The starting design was a nanobody directed at an EfeO-type cupredoxin-like domain-containing protein from Pseudomonadota.

Target sequence: MFPTALVLALFLATGPAQAADPELSLVIKNHRFEPAELRVPAGRRVKLSVHNQDATPEEFDSFSLNREKVIPGGSRATIFIGPLKPGTYEFIGEYNAATAKGVVIAE

Starting nanobody: EVQLVESGGGVVQPGGSLRLSCVASRIQISTSWMAWYRQTPGNQRDWLATIDIDGRTYYADSVKGRFTVSRDNAKNTVYLQMNSLRPEDTALYYCRDDWYDYWGQGTLVTVSS

Here is the predicted structure of the unmutated complex.
């Protein structure tokens, strides 16, 4: 006689409040940022999730955003930006500045 | 340590008004971006309003025209004036330093008939 099969109930926990920061995605591929233009709400802190899909490292670099972050090849990183006043904020990939360019538009 | 202490919550009828206060210690609000959020059970905290270091204000569409954020740097205090309150404004209201990521513990606002 075999034992009765146990029914496994997997309850997804509906967690309490999470941080309210809006989240955007950014991909590095072929030494370029995708998208090259990020629209964010002015006056709010924003979580930027960066996935470097290239095998080589890249550096998200922006003087106007006051951010500098190396993302190893194949890796993900989180970059917090803002809160920002309305405006346009340029960023580059320091290791591939000729191709890896983008802007954050706060509005 | 840094503390943000909200007060001024309570029970109010629809159409009523409340003024919330957030007193900061161990930081100066004049050098930071201060914000108000609210939360209902089981939901994420919703952004409502921000005041920047220059005194410029920013509002969520859901509260624009009804809520006003302000501050008194001498008292190290941020305010949220809430007018024309609706039952859906019932929530726990939080003060946040958005620049350094500090939260208060919240003050409860209940809007009920």
């Amino acid at each position: 006689m075999f034992p009765t099969a146990l029914v496994l109930a997997l309850f997804l926990a509906t967690g309490p409040a999470q941080a309210a920061d809006p989240e955007l995605s950014l991909v590095i591929k072929n030494h370029r940022f995708e998208p090259a233009e990020l629209r964010v709400p002015a006056g709010r802190r924003v979580k930027l999730s960066v996935h470097n899909q290239d095998a080589t490292p890249e550096e998200f670099d922006s003087f106007s955003l006051n951010r500098e972050k190396v993302i190893p090849g194949g890796s993900r990183a989180t970059i917090f930006i803002g809160p920002l006043k309305p405006g346009t904020y340029e960023f580059i990939g320091e290791y591939n500045a000729a191709t890896a360019k983008g802007v954050v538009i706060a509005e | 340590e840094v503390q943000l202490v909200e007060s001024g919550g309570g029970v109010v009828q629809p159409g009523g008004s409340l003024r919330l206060s957030c007193v900061a210690s161990r930081i100066q609000i004049s050098t930071s971006w201060m914000a108000w959020y609210r939360q209902t059970p089981g939901n994420q905290r919703d952004w409502l309003a921000t005041i920047d270091i220059d005194g410029r204000t920013y509002y969520a569409d859901s509260v624009k025209g009804r809520f006003t954020v302000s501050r008194d740097n001498a008292k190290n205090t941020v305010y949220l004036q809430m007018n024309s309150l609706r039952p859906e404004d019932t929530a726990l209201y939080y003060c946040r330093d958005d620049w350094y990521d500090y939260w208060g513990q919240g003050t409860l606002v209940t809007v009920s008939s």

All structures and binding effects described here were predicted by computation, and none was measured. Residues are numbered sequentially along each chain, not by an antibody scheme.

The nanobody sat against the target's loops. Its CDR1 residue Trp33 lay on target Gly43, Pro83, Leu84 and Lys85, and framework Trp47 on target Arg44. In CDR2, Thr50 hydrogen-bonded to the Gly43 backbone, Asp54 formed a salt bridge with Lys85, and Tyr58 covered target Ala42, Gly43 and Pro86. In CDR3, Trp99 rested on Pro83, Asp101 paired with target Arg45, and Arg96 paired with target Asp21 while lying near the like charge of that same Arg45.

## Round 1: Trp33

Phenylalanine in place of Trp33 made a far poorer predicted binder. The indole had spanned target Gly43 and Pro83 through Lys85, and the variant could not be placed reliably. The smaller ring may have covered too little of that surface.

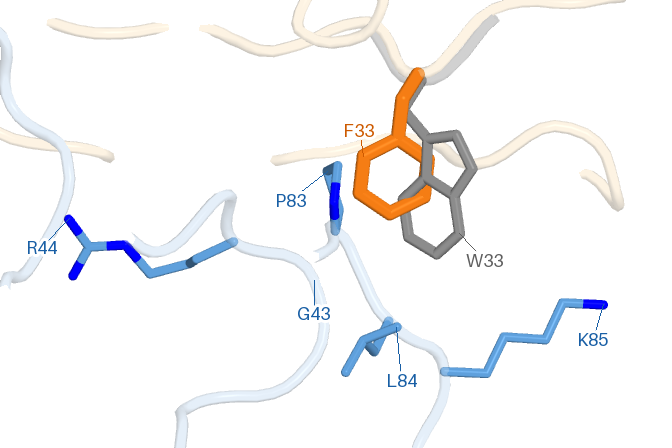
Phenylalanine (orange) in place of Trp33 (gray), laid onto the earlier pose, with target Gly43, Arg44, Pro83, Leu84 and Lys85 in blue. Dashes in these pictures mark polar contacts in a single prediction; some don't hold up in repeat predictions, and the text doesn't count them.

## Round 2: Trp99

With asparagine in place of Trp99, predicted affinity was essentially unchanged, and the starting design remained the running best. Position 99 let go of target Pro83 and the nanobody shifted. Its Trp33 left target Gly43, while its Tyr37 hydrogen-bonded to target Asp21 and its Gln44 met target Ala20. These gains may have offset the losses.

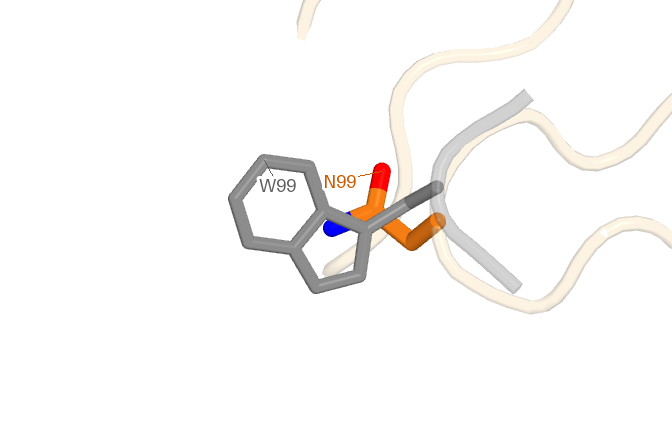
Asparagine in place of Trp99, with the old binder laid onto the new pose.

## Round 3: Arg56 and Asp98

Asparagine in place of Arg56, together with glutamate in place of Asp98, lowered predicted affinity. Arg56 had only grazed target Pro86, and Asp98 had been similarly marginal at target Gly43, Arg45 and Pro83. The variant had no dependable pose, and such faint contacts did not explain the decline.

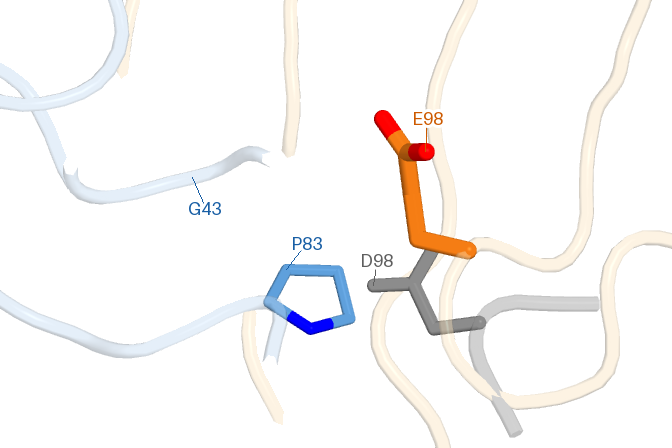
Glutamate in place of Asp98, beside target Gly43 and Pro83.

## Round 4: Arg56 and Trp99

Serine in place of Arg56 and histidine in place of Trp99 gave a far better predicted binder, which became the running best. Where the arginine had brushed target Pro86, Ser56 hydrogen-bonded to target Lys85. His99 gave up the tryptophan's packing on target Pro83 and only skimmed target Arg45.

The nanobody shifted, bringing its Tyr37 into a hydrogen bond with target Asp21 and its Gln44 against target Ala20. Its Thr50 took over from Trp33 in packing on target Gly43. A small hydroxyl plausibly suited the neighborhood of Lys85 better than another positive charge, but neither substitution was tested alone.

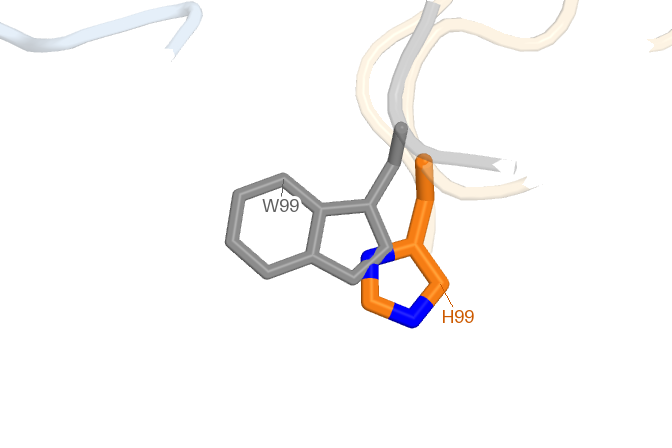
Histidine in place of Trp99, with the old binder laid onto the new pose.

## Round 5: Ser56 and Tyr58

Glycine in place of Ser56 and serine in place of Tyr58 had a strongly negative predicted effect. The pair removed both the hydroxyl that bonded to target Lys85 and the ring that covered target Ala42, Gly43 and Pro86. No convincing pose emerged, and either loss could have been responsible.

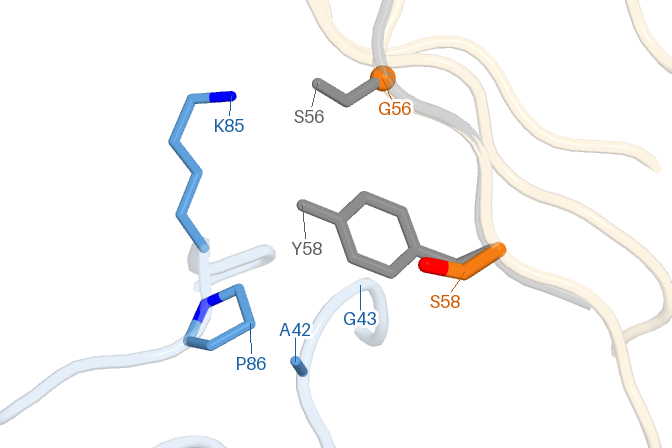
Glycine in place of Ser56 and serine in place of Tyr58, laid onto the earlier pose, with target Ala42, Gly43, Lys85 and Pro86.

## Round 6: Asp98

With glutamate in place of Asp98, predicted affinity rose, and the substitution was carried forward. Both residues packed on target Pro83 and made a backbone hydrogen bond to target Arg45, while binder Tyr37 lost its bond to target Asp21. The contacts therefore did not explain the gain. The same substitution had been part of the poorer pair in round 3, so a pair's result need not foretell how one member behaves in another background.

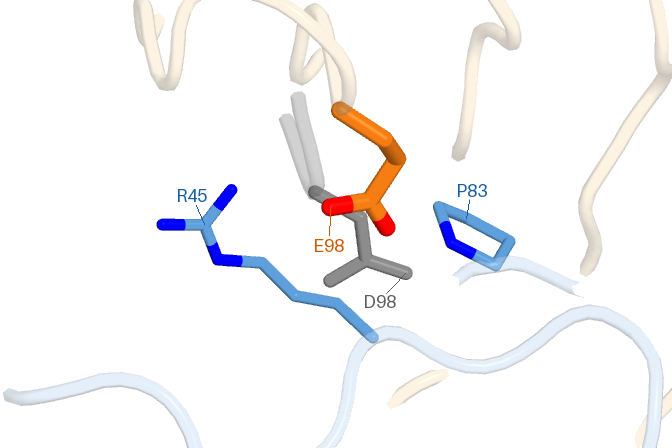
Glutamate in place of Asp98, beside target Arg45 and Pro83.

## Round 7: Trp33 and Glu98

Threonine in place of Trp33 and proline in place of Glu98 left the nanobody far less likely to bind, by the model. No reliable pose was found. Threonine probably could not match the indole's coverage of target Pro83 through Lys85, and proline may have distorted CDR3 at its backbone hydrogen bond with target Arg45. The two effects could not be separated.

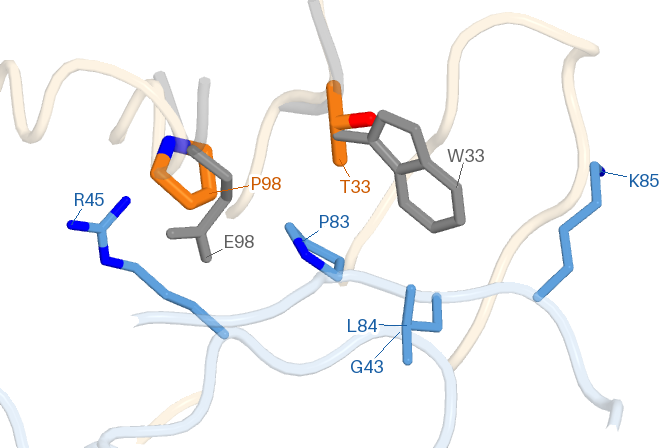
Threonine in place of Trp33 and proline in place of Glu98, laid onto the earlier pose, with target Gly43, Arg45 and Pro83 through Lys85.

## Round 8: Thr50

Asparagine in place of Thr50 sent predicted affinity sharply down. Threonine had both packed on target Gly43 and hydrogen-bonded to its backbone, whereas the variant's placement was uncertain. Asparagine can also form hydrogen bonds, so the fit probably depended on threonine's short, branched shape.

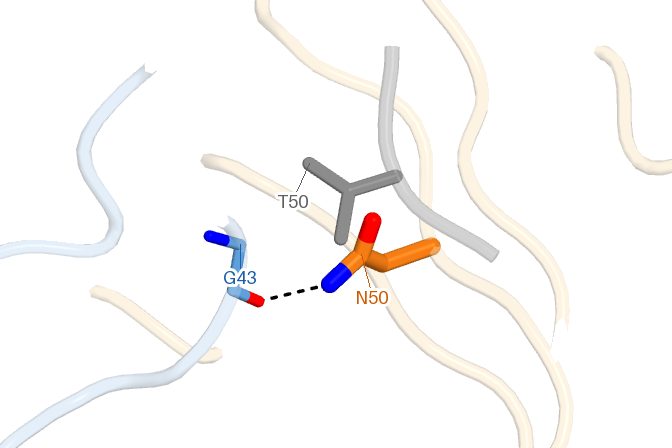
Asparagine in place of Thr50, beside target Gly43.

## Round 9: Asp54 and Tyr58

Glutamate in place of Asp54, combined with lysine in place of Tyr58, produced a much poorer predicted binder with no trustworthy pose. Glutamate kept the charge that had paired with target Lys85 but lengthened its reach. Lysine removed the ring from target Ala42, Gly43 and Pro86 and added positive charge near Lys85. Either change might have upset the fit.

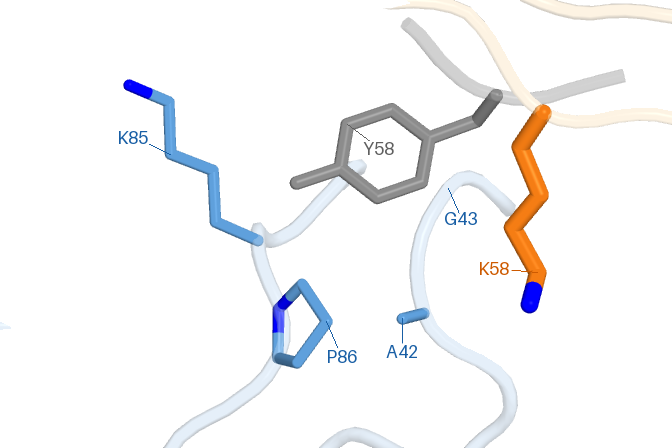
Lysine in place of Tyr58, with target Ala42, Gly43, Lys85 and Pro86.

## Round 10: Asp52

For phenylalanine in place of Asp52, the predicted effect was strongly negative. In the running best, Asp52 formed a salt bridge with target Lys85. The new ring instead packed on target Gly43 and Pro83 through Lys85, and binder Tyr37 reached target Ala19. However, binder Trp33 lost Leu84 and Lys85, and binder Tyr58 lost target Ala42. Phenylalanine apparently sacrificed a charge pair to compete for surface that was already covered.

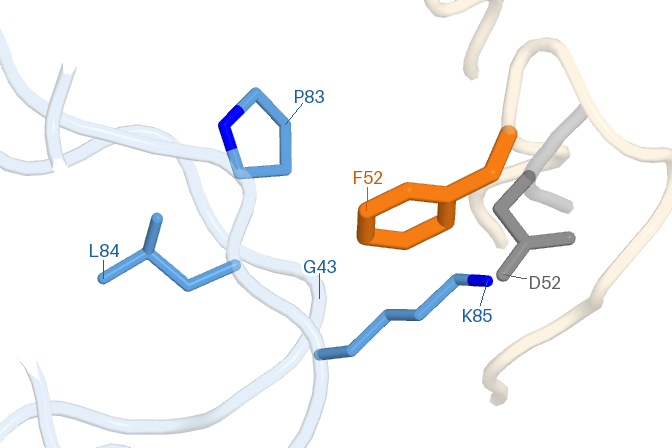
Phenylalanine in place of Asp52, with target Gly43, Pro83, Leu84 and Lys85.

## Round 11: Arg96

Histidine in place of Arg96 made binding less likely, by the model. The salt bridge to target Asp21 disappeared, and the shorter, mostly neutral histidine found no lasting partner. As the pose moved, the nanobody's own Arg45 lost its backbone pairing with target Ala20, and its Thr50 and Tyr58 stopped packing on target Gly43 and Pro86, respectively. The salt bridge seemed to outweigh any repulsion between Arg96 and target Arg45.

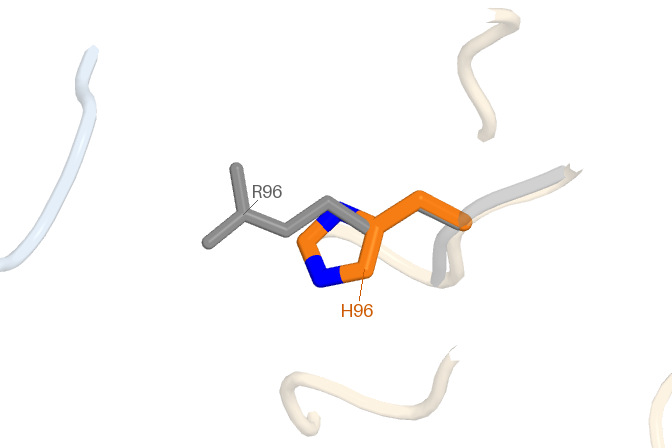
Histidine in place of Arg96, with the old binder laid onto the new pose.

## Round 12: Asp101

With glutamine in place of Asp101, predicted affinity fell. Glutamine still packed on target Arg45, but offered a hydrogen bond where there had been a salt bridge. Binder Tyr37 and binder Arg45 gained packing on target Ala19 and Ala17, respectively, which apparently did not repay the lost charge attraction.

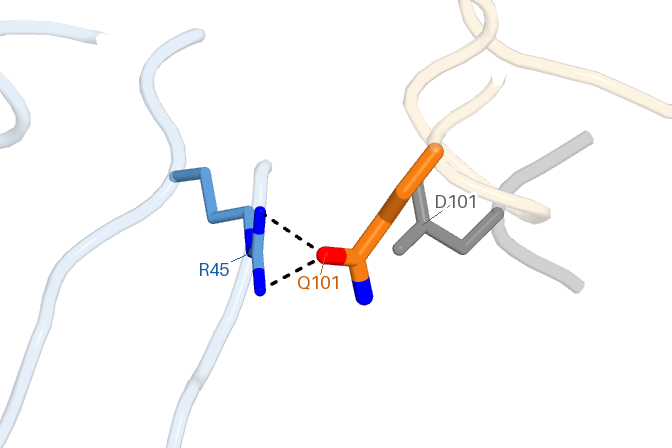
Glutamine in place of Asp101, beside target Arg45.

## Round 13: Glu98

Phenylalanine in place of Glu98 yielded a better predicted binder and became the running best. The backbone hydrogen bond to target Arg45 gave way to packing on that residue, and contact with target Pro83 persisted. Aromatic rings sit well against both arginine and proline, which may account for the gain.

Elsewhere in the nanobody, Tyr37 regained its bond to target Asp21 and Gln44 reached target Ala19. Ser56 lost its bond to target Lys85, and Asp101 stopped packing on target Arg45 while keeping the salt bridge.

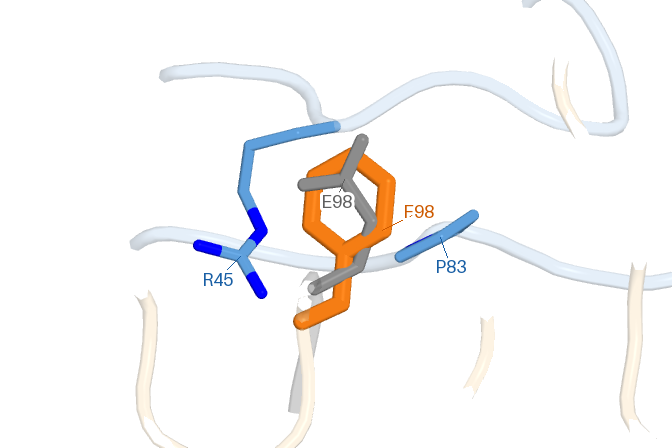
Phenylalanine in place of Glu98, beside target Arg45 and Pro83.

## Round 14: Tyr58

Tryptophan in place of Tyr58 had a roughly neutral predicted effect, and tyrosine was retained. The indole still lay on target Ala42 and Gly43, though no longer on Pro86. Either aromatic face seemed able to cover these small residues, with no advantage from extra size.

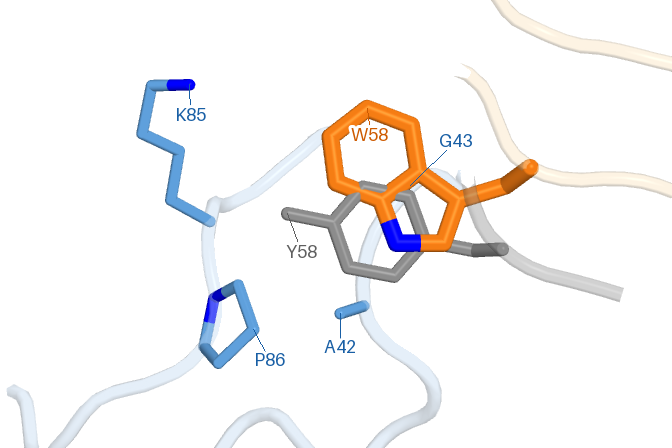
Tryptophan in place of Tyr58, with target Ala42, Gly43, Lys85 and Pro86.

## Round 15: Asp54

Glycine in place of Asp54 caused a steep fall in predicted affinity. The salt bridge to target Lys85 vanished, with no stable contact replacing it. The nanobody shifted, separating its Tyr37 from target Asp21 and its Gln44 from target Ala19, which suggested that the charge pair helped hold the wider interface in register.

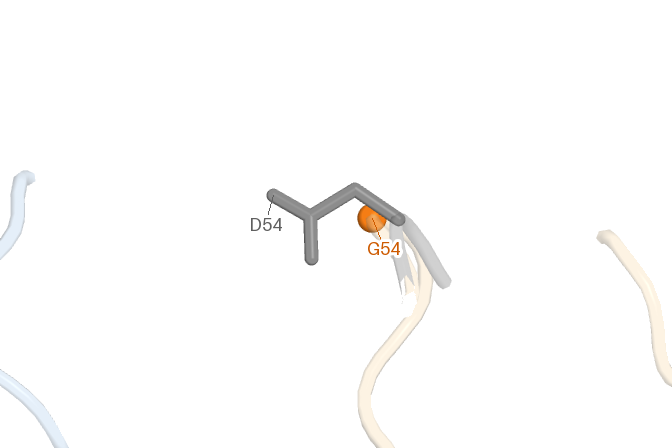
Glycine in place of Asp54, with the old binder laid onto the new pose.

## Round 16: Asp54

Valine in place of Asp54 made the design much less likely to bind, by the model, and left its pose unresolved. Valine is close to aspartate in size but cannot form a salt bridge with target Lys85, so filling the space appeared insufficient.

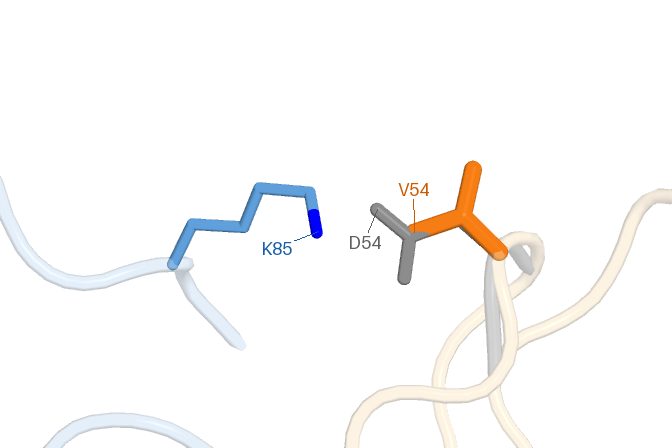
Valine in place of Asp54, laid onto the earlier pose, beside target Lys85.

## Round 17: Arg96 and Phe98

Isoleucine in place of Arg96 and alanine in place of Phe98 gave a far poorer predicted binder. Position 96 lost its salt bridge to target Asp21, and position 98 kept target Pro83 but lost target Arg45.

In the shifted pose, binder Tyr37 packed on Asp21, while binder Asp46 and the Trp47 backbone engaged target Ala19. Binder Gln44 left Ala19, and binder Arg45 lost its backbone pairing with target Gln18 and Ala20. The new contacts apparently did not compensate, though each substitution's share of the decline was unknown.

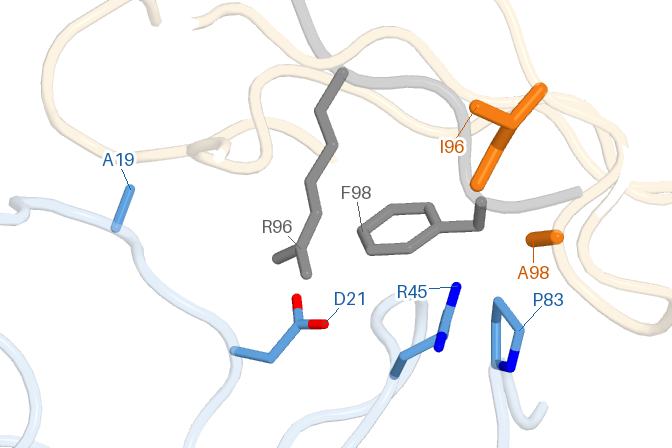
Isoleucine in place of Arg96 and alanine in place of Phe98, with target Ala19, Asp21, Arg45 and Pro83.

## Round 18: Asp54

With asparagine in place of Asp54, predicted affinity fell sharply. The amide held no steady contact, the pose changed, and binder Asp52 also lost its salt bridge to target Lys85. Binder Tyr37 and Gln44 parted from target Asp21 and Ala19, respectively. Because asparagine nearly matches aspartate in shape, the missing charge was the likeliest cause, as with glycine and valine.

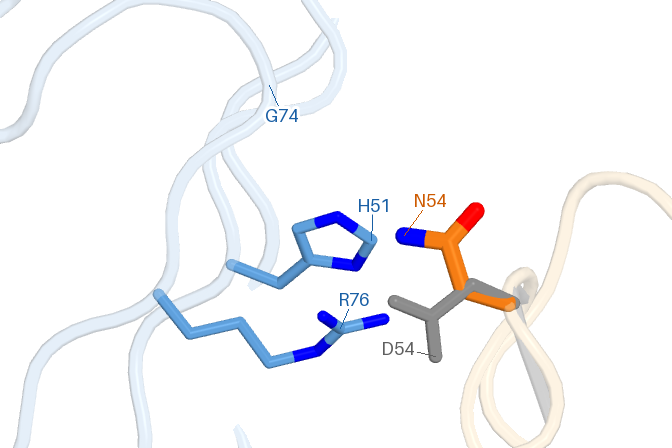
Asparagine in place of Asp54, with the old binder laid onto the new pose and target His51, Gly74 and Arg76 drawn.

## The resulting design and the target's preferences

The overall best was the design from round 13, a far better predicted binder than the start, with a confidently modelled interface. It carried serine in place of Arg56, phenylalanine in place of Asp98 and histidine in place of Trp99.

Final nanobody: EVQLVESGGGVVQPGGSLRLSCVASRIQISTSWMAWYRQTPGNQRDWLATIDIDGSTYYADSVKGRFTVSRDNAKNTVYLQMNSLRPEDTALYYCRDFHYDYWGQGTLVTVSS

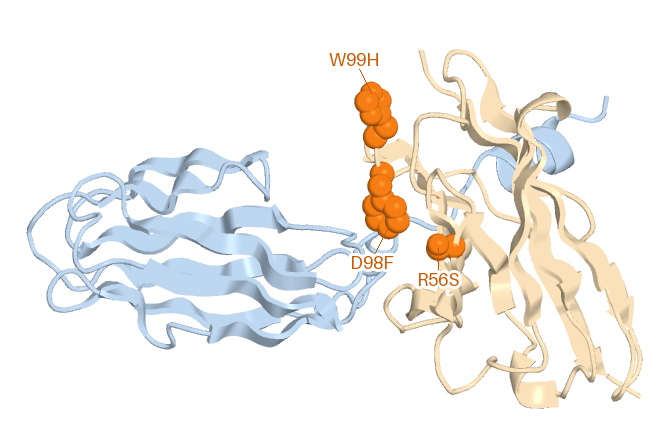
The final complex, with the target pale blue, the binder pale orange and side chains that differ from the start as orange spheres.

The predictions favored complementary charges: binder Asp52 and Asp54 at target Lys85, binder Asp101 at target Arg45, and binder Arg96 at target Asp21. They also favored aromatic faces against the loops, with tryptophan at binder position 33, tyrosine or tryptophan at 58, and phenylalanine at 98. Compact Thr50 suited the backbone of target Gly43. Serine at 56 and histidine at 99 were favored as a pair, although neither was a main contact in the final interface. The nanobody's framework completed the fit, with Trp47 on target Arg44 and with Tyr37, Gln44, Arg45 and Trp103 along target Gln18 to Asp21.

The predictions argued against neutralizing the salt bridges, even with similar amides, and against shrinking Trp33, exchanging Thr50 for asparagine or adding a ring at 52. Nonaromatic residues at 58 and proline or alanine at 98 also fared poorly, though only in combinations. By the model, this target preferred a binder that kept its charge pairs intact and gained packing without displacing what was already there.